# Tuning an antibody against a cyanobacterial nucleotidyl transferase domain

The surface this antibody covers combines helices, strands and loops, with hydrophobic side chains lying among several acidic ones. It belongs to a polymerase nucleotidyl transferase domain-containing protein from Cyanophyceae. All structures and outcomes here are computed, not measured.

Target: MAQLQTLMPILQEFRQELAKFYGNRLVKLILFGSQARGNANEDSDIDIMVVLKGPISPGDEVIRMADIATQLDLKYNTFISLIPIADEDFVHRQTPLMDNIRREGIVL

Starting Fv: VH: EVQLVESGGGLVQPGRSLRLSCTASGFRLLKFRASWVRQAPGKGLEWVAEIKLKKNNYHTEYAESVKGRFTISRDDSKSIVYLQMNSLRTEDTALYYCTRGVYFFNALSELWVNMMMVWGKGTTVTVSS VL: DIQMTQSPSSVSASVGDRVTITCRASQSISTLLNWYQQKPGKAPKLLIYAASNLFSGVPSRFSGSGSGTDFTLTISSLQPEDFASYFCQQYYEYPLTFGGGTKVEME

Folding the sequences together gives this model.
Amino acid sequence: MAQLQTLMPILQEFRQELAKFYGNRLVKLILFGSQARGNANEDSDIDIMVVLKGPISPGDEVIRMADIATQLDLKYNTFISLIPIADEDFVHRQTPLMDNIRREGIVL
Amino acid sequence: EVQLVESGGGLVQPGRSLRLSCTASGFRLLKFRASWVRQAPGKGLEWVAEIKLKKNNYHTEYAESVKGRFTISRDDSKSIVYLQMNSLRTEDTALYYCTRGVYFFNALSELWVNMMMVWGKGTTVTVSS
Amino acid sequence: DIQMTQSPSSVSASVGDRVTITCRASQSISTLLNWYQQKPGKAPKLLIYAASNLFSGVPSRFSGSGSGTDFTLTISSLQPEDFASYFCQQYYEYPLTFGGGTKVEME
């Protein structure tokens, strides 16, 4: 079972690497899913929403982030799953997933 | 510099076996699904097989025309995808492409996206007497 | 299996023309459809994913539309580099299937 305290240093390293890559485009990172709820097991993904400034192409951003996520996954034997979203969509869009993340997510 | 390079094609007789390799460079393969797509001379594209990620227990899918004869596999430490082709038939003659698949959830549409965004140059398999 | 029917099979067109290619699925596939371009002797490359999303680096003269069973790829003003074959591909269910292709040729 994954422990959130064990994950936080890894997630802060990931945030630092993304901040180097995106600079001021990186608005925030939000941990969600089973890790954020505290019911993860050892096979659970680490689900992260990546909030970026400006319009985005989600497929392009997933590709851009994949190398960084892979490096951490190899280093720590984890599986980071990424969902990119534009900051305006994060603020304004009303979907069940977005509502859950706004309510239950842990800002990194 | 992101590339996929296929190898292992050639001329073989019907009933024989051949193993194709696809080597990824400029990226690590482990976060991506991989597929084989073939194109017979003068014909369109035909999807052949897909292999998913370690977290999916490397689950595989096959076109009906190759099921039971072909096996897709991967070695993430070497960033290589394989296609083992057994009991080859003349209709298996084609240029075989390796592709990197990106699979992600779109939070706005709430739909999964699956796209083949990186393709190799292909390797030719000719099955002939 | 889901059959993808493309039409036309070929189009003769001139630089500057508007070209429309259609793809019909044998059952509803929502928006789970991609478009690829293939030039002679080259590997395919992705143009549009999920019916209407333009892939990075693809010129804005390309657009996609549709949902359910009927899908359209449009080239608003054909350029010399756009003479190629175009394929739709569904990913709603396995096996993944491509349309038969549309060859866009110089008139």
């Amino acid at each position: 079972m994954a422990q959130l305290q064990t994950l936080m240093p890894i997630l802060q390293e990931f945030r630092q690497e993304l901040a180097k890559f995106y600079g001021n485009r990186l608005v925030k990172l939000i941990l969600f899913g089973s890790q954020a709820r505290g019911n993860a097991n050892e096979d659970s993904d680490i689900d992260i929403m990546v909030v970026l400034k400006g319009p985005i192409s989600p497929g392009d951003e997933v590709i851009r982030m994949a190398d960084i996520a892979t490096q951490l996954d190899l280093k720590y034997n984890t599986f980071i799953s990424l969902i990119p979203i534009a900051d305006e969509d994060f603020v304004h869009r009303q979907t069940p997933l977005m509502d859950n993340i706004r309510r239950e997510g842990i800002v990194l | 510099e992101v590339q996929l390079v296929e190898s292992g094609g050639g001329l073989v007789q019907p009933g024989r076996s051949l193993r194709l390799s696809c080597t990824a460079s400029g990226f690590r393969l482990l976060k991506f699904r991989a597929s084989w797509v073939r194109q017979a001379p003068g014909k369109g594209l035909e999807w052949v097989a897909e292999i998913k990620l370690k977290k999916n227990n490397y689950h595989t899918e096959y076109a009906e025309s190759v099921k039971g004869r072909f096996t897709i596999s991967r070695d993430d430490s070497k960033s290589i995808v394989y296609l083992q082709m057994n009991s080859l038939r003349t209709e298996d003659t084609a240029l075989y492409y390796c592709t990197r698949g990106v699979y992600f959830f779109n939070a706005l549409s709430e739909l999964w996206v699956n796209m083949m965004m990186v393709w190799g140059k292909g390797t030719t398999v000719t099955v002939s007497s | 299996d889901i059959q993808m029917t493309q039409s036309p099979s070929s189009v003769s067109a001139s630089v500057g023309d508007r070209v429309t290619i259609t793809c019909r699925a044998s059952q509803s596939i929502s928006t789970l459809l991609n478009w690829y371009q293939q030039k002679p002797g080259k590997a395919p490359k992705l143009l549009i994913y999920a019916a209407s999303n333009l892939f990075s680096g693809v010129p804005s003269r390309f657009s996609g539309s549709g949902s359910g069973t009927d899908f359209t790829l449009t080239i608003s003003s054909l350029q010399p580099e756009d003479f190629a074959s175009y394929f739709c591909q569904q990913y709603y269910e396995y096996p993944l299937t491509f349309g038969g292709g549309t060859k866009v040729e110089m008139e």

Numbering is sequential along each chain. Each variant is built on and compared with the reference, the best design so far, and its mutations carry forward only if it ranks higher.

## Heavy F104A/E110I

Heavy F104 rests against target P58, G59 and V62, and heavy E110 against target T95. How does F104A/E110I change binding?

Prediction: It erodes binding severely. No reliable pose emerges. Alanine may leave a gap while isoleucine removes a polar group, but their effects cannot be separated.

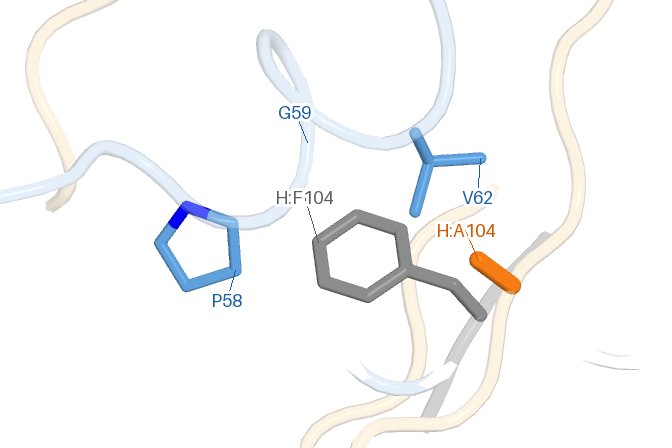
Heavy F104A beside target P58, G59 and V62, with the old side chain gray, the new one orange and target residues blue. Here and below, any dashes link polar atoms that lie close in one sampled model; the discussion ignores those that don't recur across predictions.

## Heavy F105L and light Y49W

Heavy F105 contacts target I83 and L97, while light Y49 hydrogen-bonds to target S57. What's the binding verdict on F105L/Y49W?

Prediction: Indifferent, with no real change. Leucine retains only target I83, and tryptophan meets target P58. Heavy M115 loses its contact, but heavy E110 gains hydrogen bonds to target T95 and the L97 backbone, perhaps compensating.

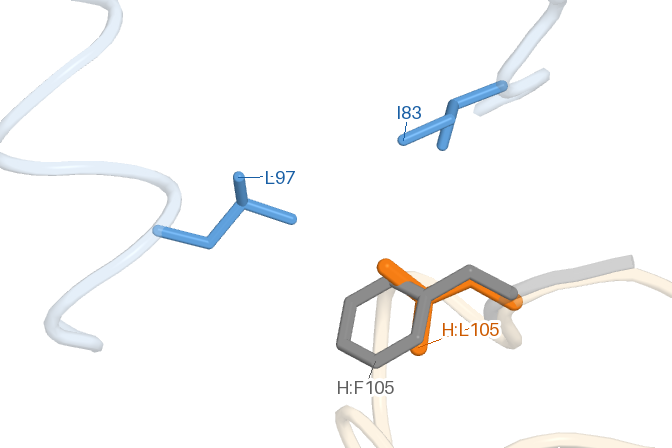
Heavy F105L beside target I83 and L97.

## Heavy V102W/L108E

Heavy V102 touches target I63, and heavy L108 lies against target D89 and R93. Would V102W/L108E disrupt binding?

Prediction: Yes, badly. The antibody's placement becomes uncertain. Tryptophan may crowd the helix, or target D89 may repel the glutamate.

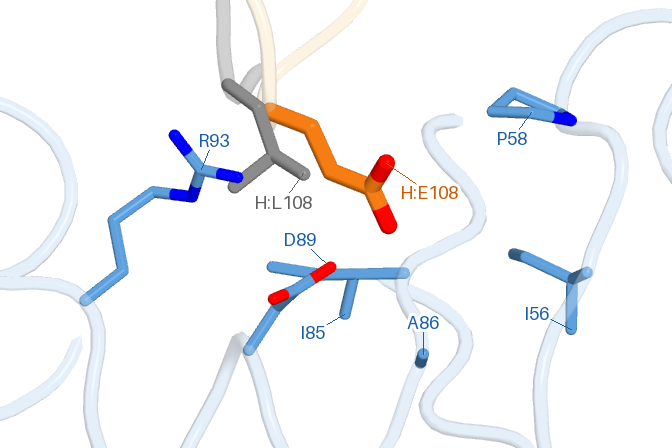
Heavy L108E among target residues including I85, D89 and R93.

## Heavy L30R/F104L

Heavy L30 contacts target T70 and L74, while heavy F104 covers target P58, G59 and V62. How does L30R/F104L rate for binding?

Prediction: Very harmful, most likely. Without a dependable pose, the cause is open: a charge beside hydrophobic target L74, a poorly fitting leucine, or both.

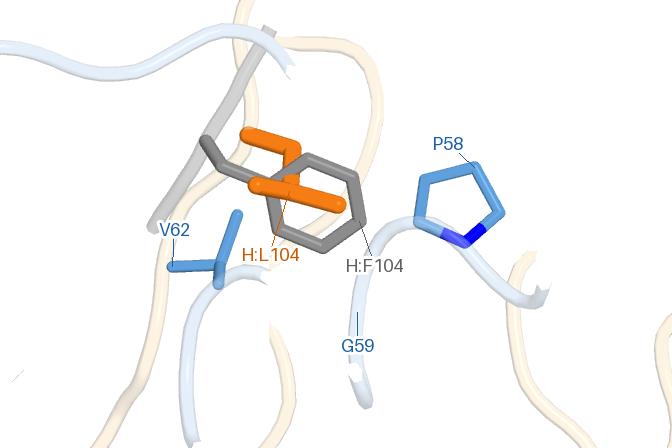
Heavy F104L, overlaid on the reference pose, beside target P58, G59 and V62.

## Heavy L30I/V102L

Heavy L30 meets target T70 and L74, and heavy V102 meets target I63. What does L30I/V102L do to binding?

Prediction: It leaves binding about as is. Isoleucine loses target L74, leucine adds target G59 and V62, and heavy E110 gains hydrogen bonds. These conservative hydrophobic swaps seem tolerated, though the added contacts bring no net benefit.

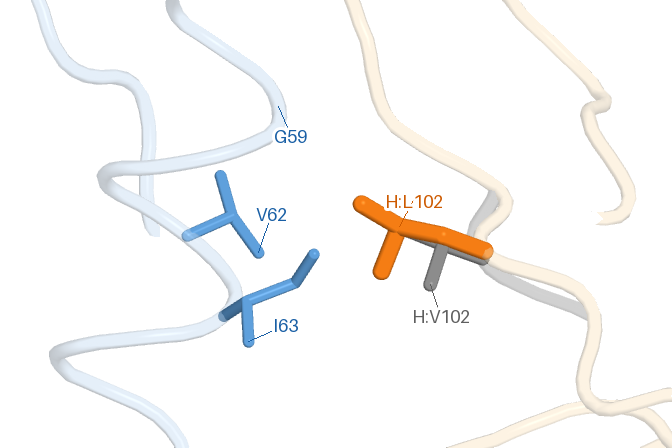
Heavy V102L beside target G59, V62 and I63.

## Heavy F32M/E110D

Heavy F32 sits on target A66, and heavy E110 on target T95. What's the verdict on F32M/E110D?

Prediction: Unfavorable, with weaker binding. The pose is unresolved. Methionine may fit less snugly than the ring, or aspartate may be too short to reach the target loop.

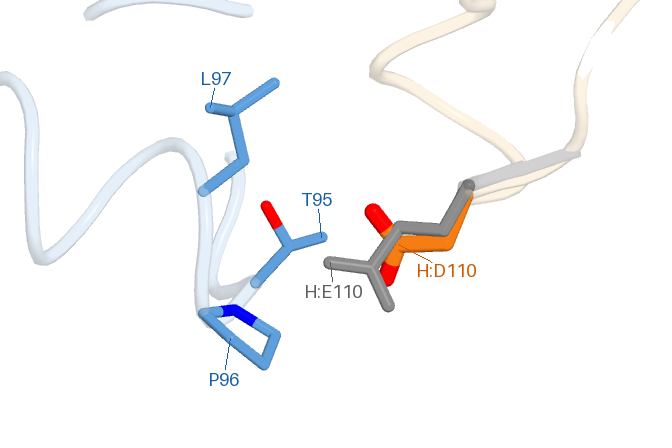
Heavy E110D beside target T95, P96 and L97.

## Heavy L30W/L108H

Heavy L30 leans on target T70 and L74, and heavy L108 on target D89 and R93. Would L30W/L108H disrupt binding?

Prediction: Yes, binding is disrupted. No clear pose emerges, and either ring could be an awkward replacement for leucine.

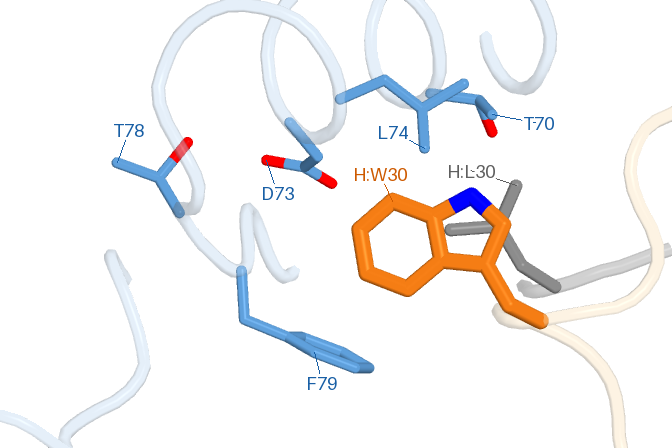
Heavy L30W among target residues including T70, D73 and L74.

## Heavy L108F

Heavy L108, in CDR-H3, contacts target D89 and R93. How does L108F rate on its own?

Prediction: Harmful to binding, most likely. The pose is uncertain even though the side chain stays hydrophobic, suggesting that leucine's size and shape matter. That also fits the paired glutamate and histidine results.

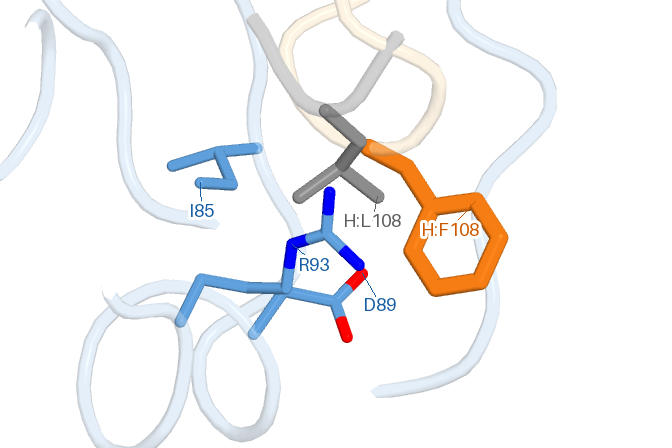
Heavy L108F beside target I85, D89 and R93.

## Heavy M115S

Heavy M115 lies over target G59. How does M115S change binding?

Prediction: It erodes binding. There is no trustworthy pose, but glycine leaves the helix backbone exposed, and serine may be too short and polar to cover it.

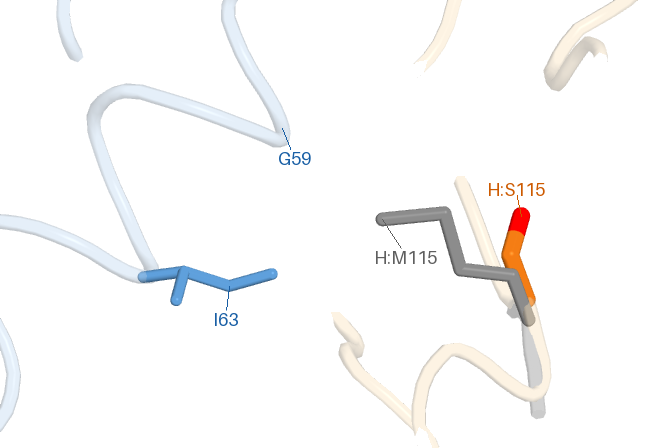
Heavy M115S beside target G59 and I63.

## Light S56G

Light S56, in CDR-L2, hydrogen-bonds to target D60. What's the binding verdict on S56G?

Prediction: Indifferent, with no real change. Glycine bonds to target D60 through its backbone, and light Y49 gains a hydrogen bond to the target G59 backbone. The serine hydroxyl appears dispensable.

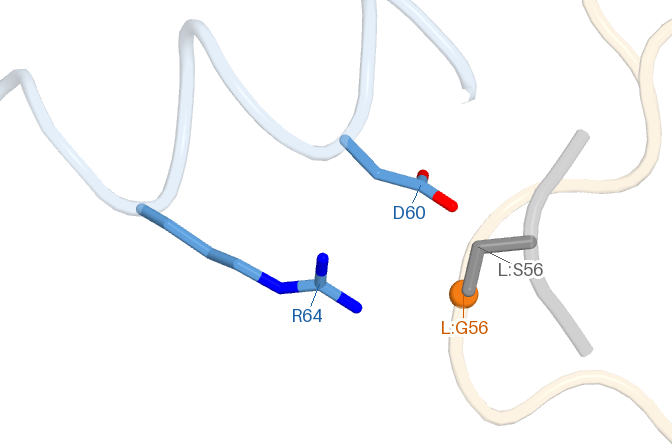
Light S56G beside target D60 and R64.

## Heavy L108Q and light S56Y

Heavy L108 touches target D89 and R93, while light S56 bonds to target D60. Would L108Q/S56Y disrupt binding?

Prediction: Yes, severely. The antibody cannot be placed reliably. Losing leucine is again a plausible cause, though bulky tyrosine may contribute.

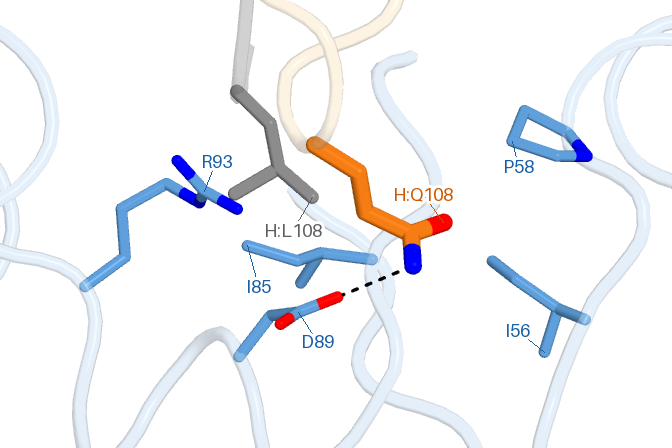
Heavy L108Q among target residues including I85, D89 and R93.

## Heavy K55Y

Heavy K55, in CDR-H2, forms a salt bridge with target D45 and rests on target F79. How does K55Y rate for binding?

Prediction: Harmful, most likely. The new contacts are uncertain, but neutral tyrosine cannot replace the salt bridge, which probably explains the decline.

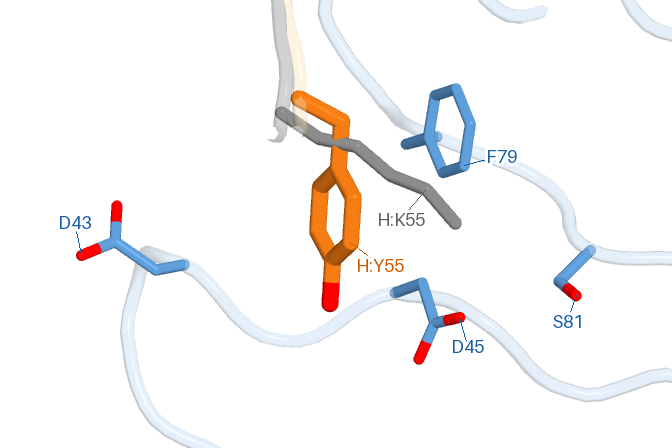
Heavy K55Y beside target D43, D45, F79 and S81.

## Heavy N106D

Heavy N106, in CDR-H3, only grazes target P58. What does N106D do to binding?

Prediction: It boosts binding, and this variant becomes the reference. Aspartate adds negative charge in a similar shape, yet still just brushes target P58, so the contacts do not explain the gain.

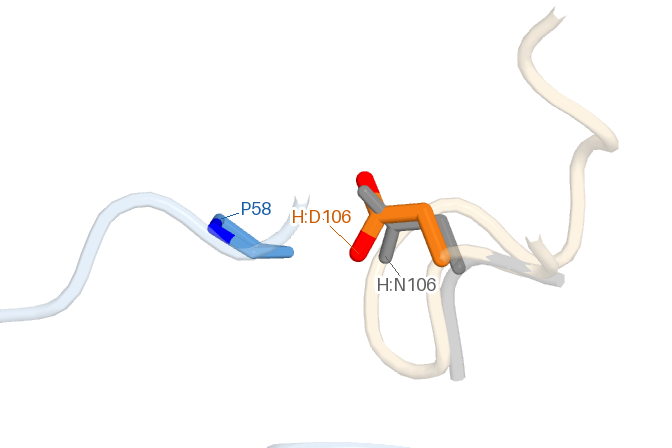
Heavy N106D beside target P58.

## Heavy G26D/M117D

Heavy G26, in CDR-H1, makes no lasting target contact, while heavy M117, in CDR-H3, touches target I63. What's the verdict on G26D/M117D?

Prediction: Favorable, with much stronger binding. Both join N106D in the reference. Heavy D26 still lacks a steady contact and heavy D117 still meets target I63, leaving the gain unexplained. Charge or loop conformation may matter, and neither mutation can be credited alone.

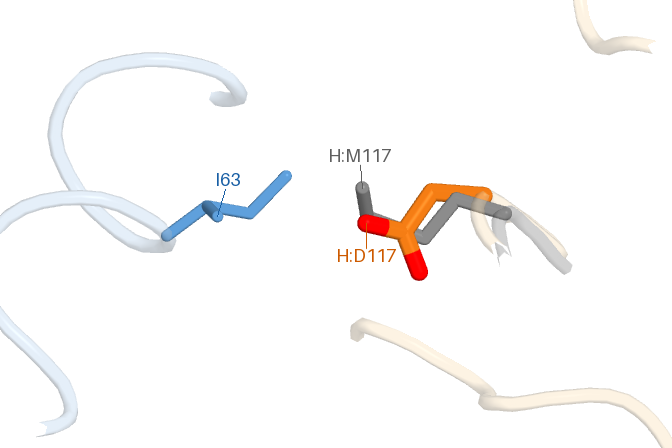
Heavy M117D beside target I63.

## Heavy F104N and light S56G

Heavy F104 covers target P58, G59 and V62. Light S56 now touches target D60 and bonds to it through its own backbone. Would F104N/S56G disrupt binding?

Prediction: No, it enhances binding, and both mutations enter the reference. Asparagine keeps target V62 and hydrogen-bonds to the target L82 backbone, while glycine preserves the backbone bond. Heavy D106 settles against target P58, and light Y49 trades its bond with target S57 for bonds with target D60.

S56G was neutral alone, which points toward asparagine, whose side chain makes a bond that alanine and leucine cannot. However, those earlier variants lacked the added aspartates, so the comparison is imperfect.

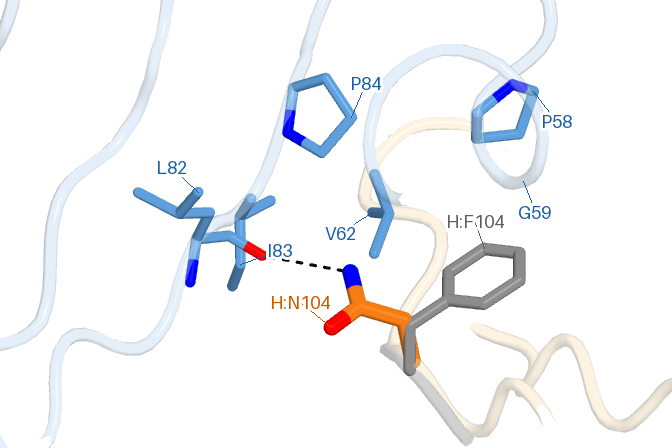
Heavy F104N among target residues including P58, V62 and L82.

## Heavy L53V and light F55Y

Heavy L53 contacts target F79, and light F55 contacts target I63. How does L53V/F55Y rate for binding?

Prediction: Neutral, most likely, so the reference stands. Valine still reaches target F79, which may be enough, while tyrosine only skims target D60 and I63.

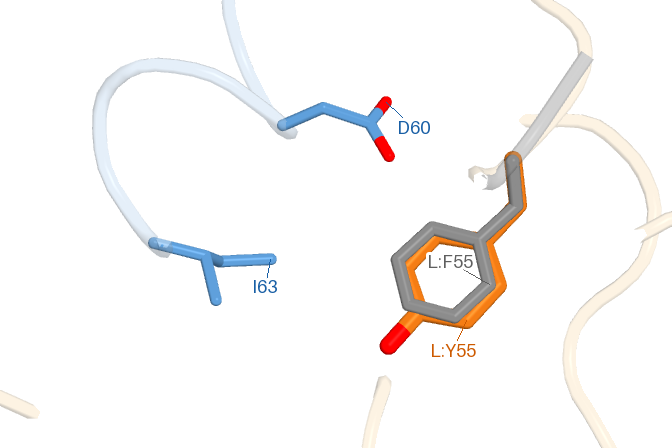
Light F55Y beside target D60 and I63.

## What this target wants from a binder

The best design carries heavy G26D/F104N/N106D/M117D and light S56G. It ranks far above the start and has a confidently predicted interface.

Final Fv: VH: EVQLVESGGGLVQPGRSLRLSCTASDFRLLKFRASWVRQAPGKGLEWVAEIKLKKNNYHTEYAESVKGRFTISRDDSKSIVYLQMNSLRTEDTALYYCTRGVYNFDALSELWVNMMDVWGKGTTVTVSS VL: DIQMTQSPSSVSASVGDRVTITCRASQSISTLLNWYQQKPGKAPKLLIYAASNLFGGVPSRFSGSGSGTDFTLTISSLQPEDFASYFCQQYYEYPLTFGGGTKVEME

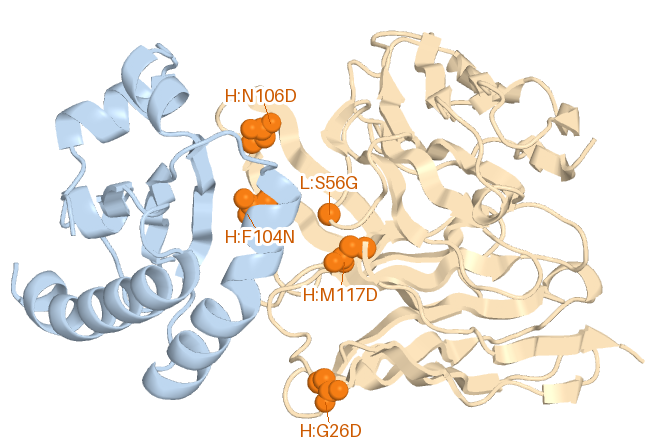
The final complex, with the target pale blue, the binder pale orange and side chains that differ from the start as orange spheres.

The predictions favor hydrophobic cover for the helices and strands: heavy V102 and light F55 on target I63, heavy M115 on target G59, heavy F32 on target A66, and heavy F105 on target I83 and L97. Leucine is preferred at heavy 108, against target D89 and R93. Lysines suit the acidic sites, with heavy K55 pairing with target D45 and heavy K31, never varied, with target D73.

They also favor asparagine at heavy 104 to reach the target L82 backbone, and a small residue at light 56 that joins light Y49 in bonding to target D60. Aspartates at heavy 106 and, as a pair, heavy 26 and 117 are favored for reasons the contacts do not reveal.

The clearest changes to avoid, each predicted to weaken binding alone, are heavy L108F, M115S and K55Y. Arginine or tryptophan at heavy 30, tryptophan at heavy 102, alanine or leucine at heavy 104 and replacements for heavy E110 also look risky, though that evidence comes only from paired mutations.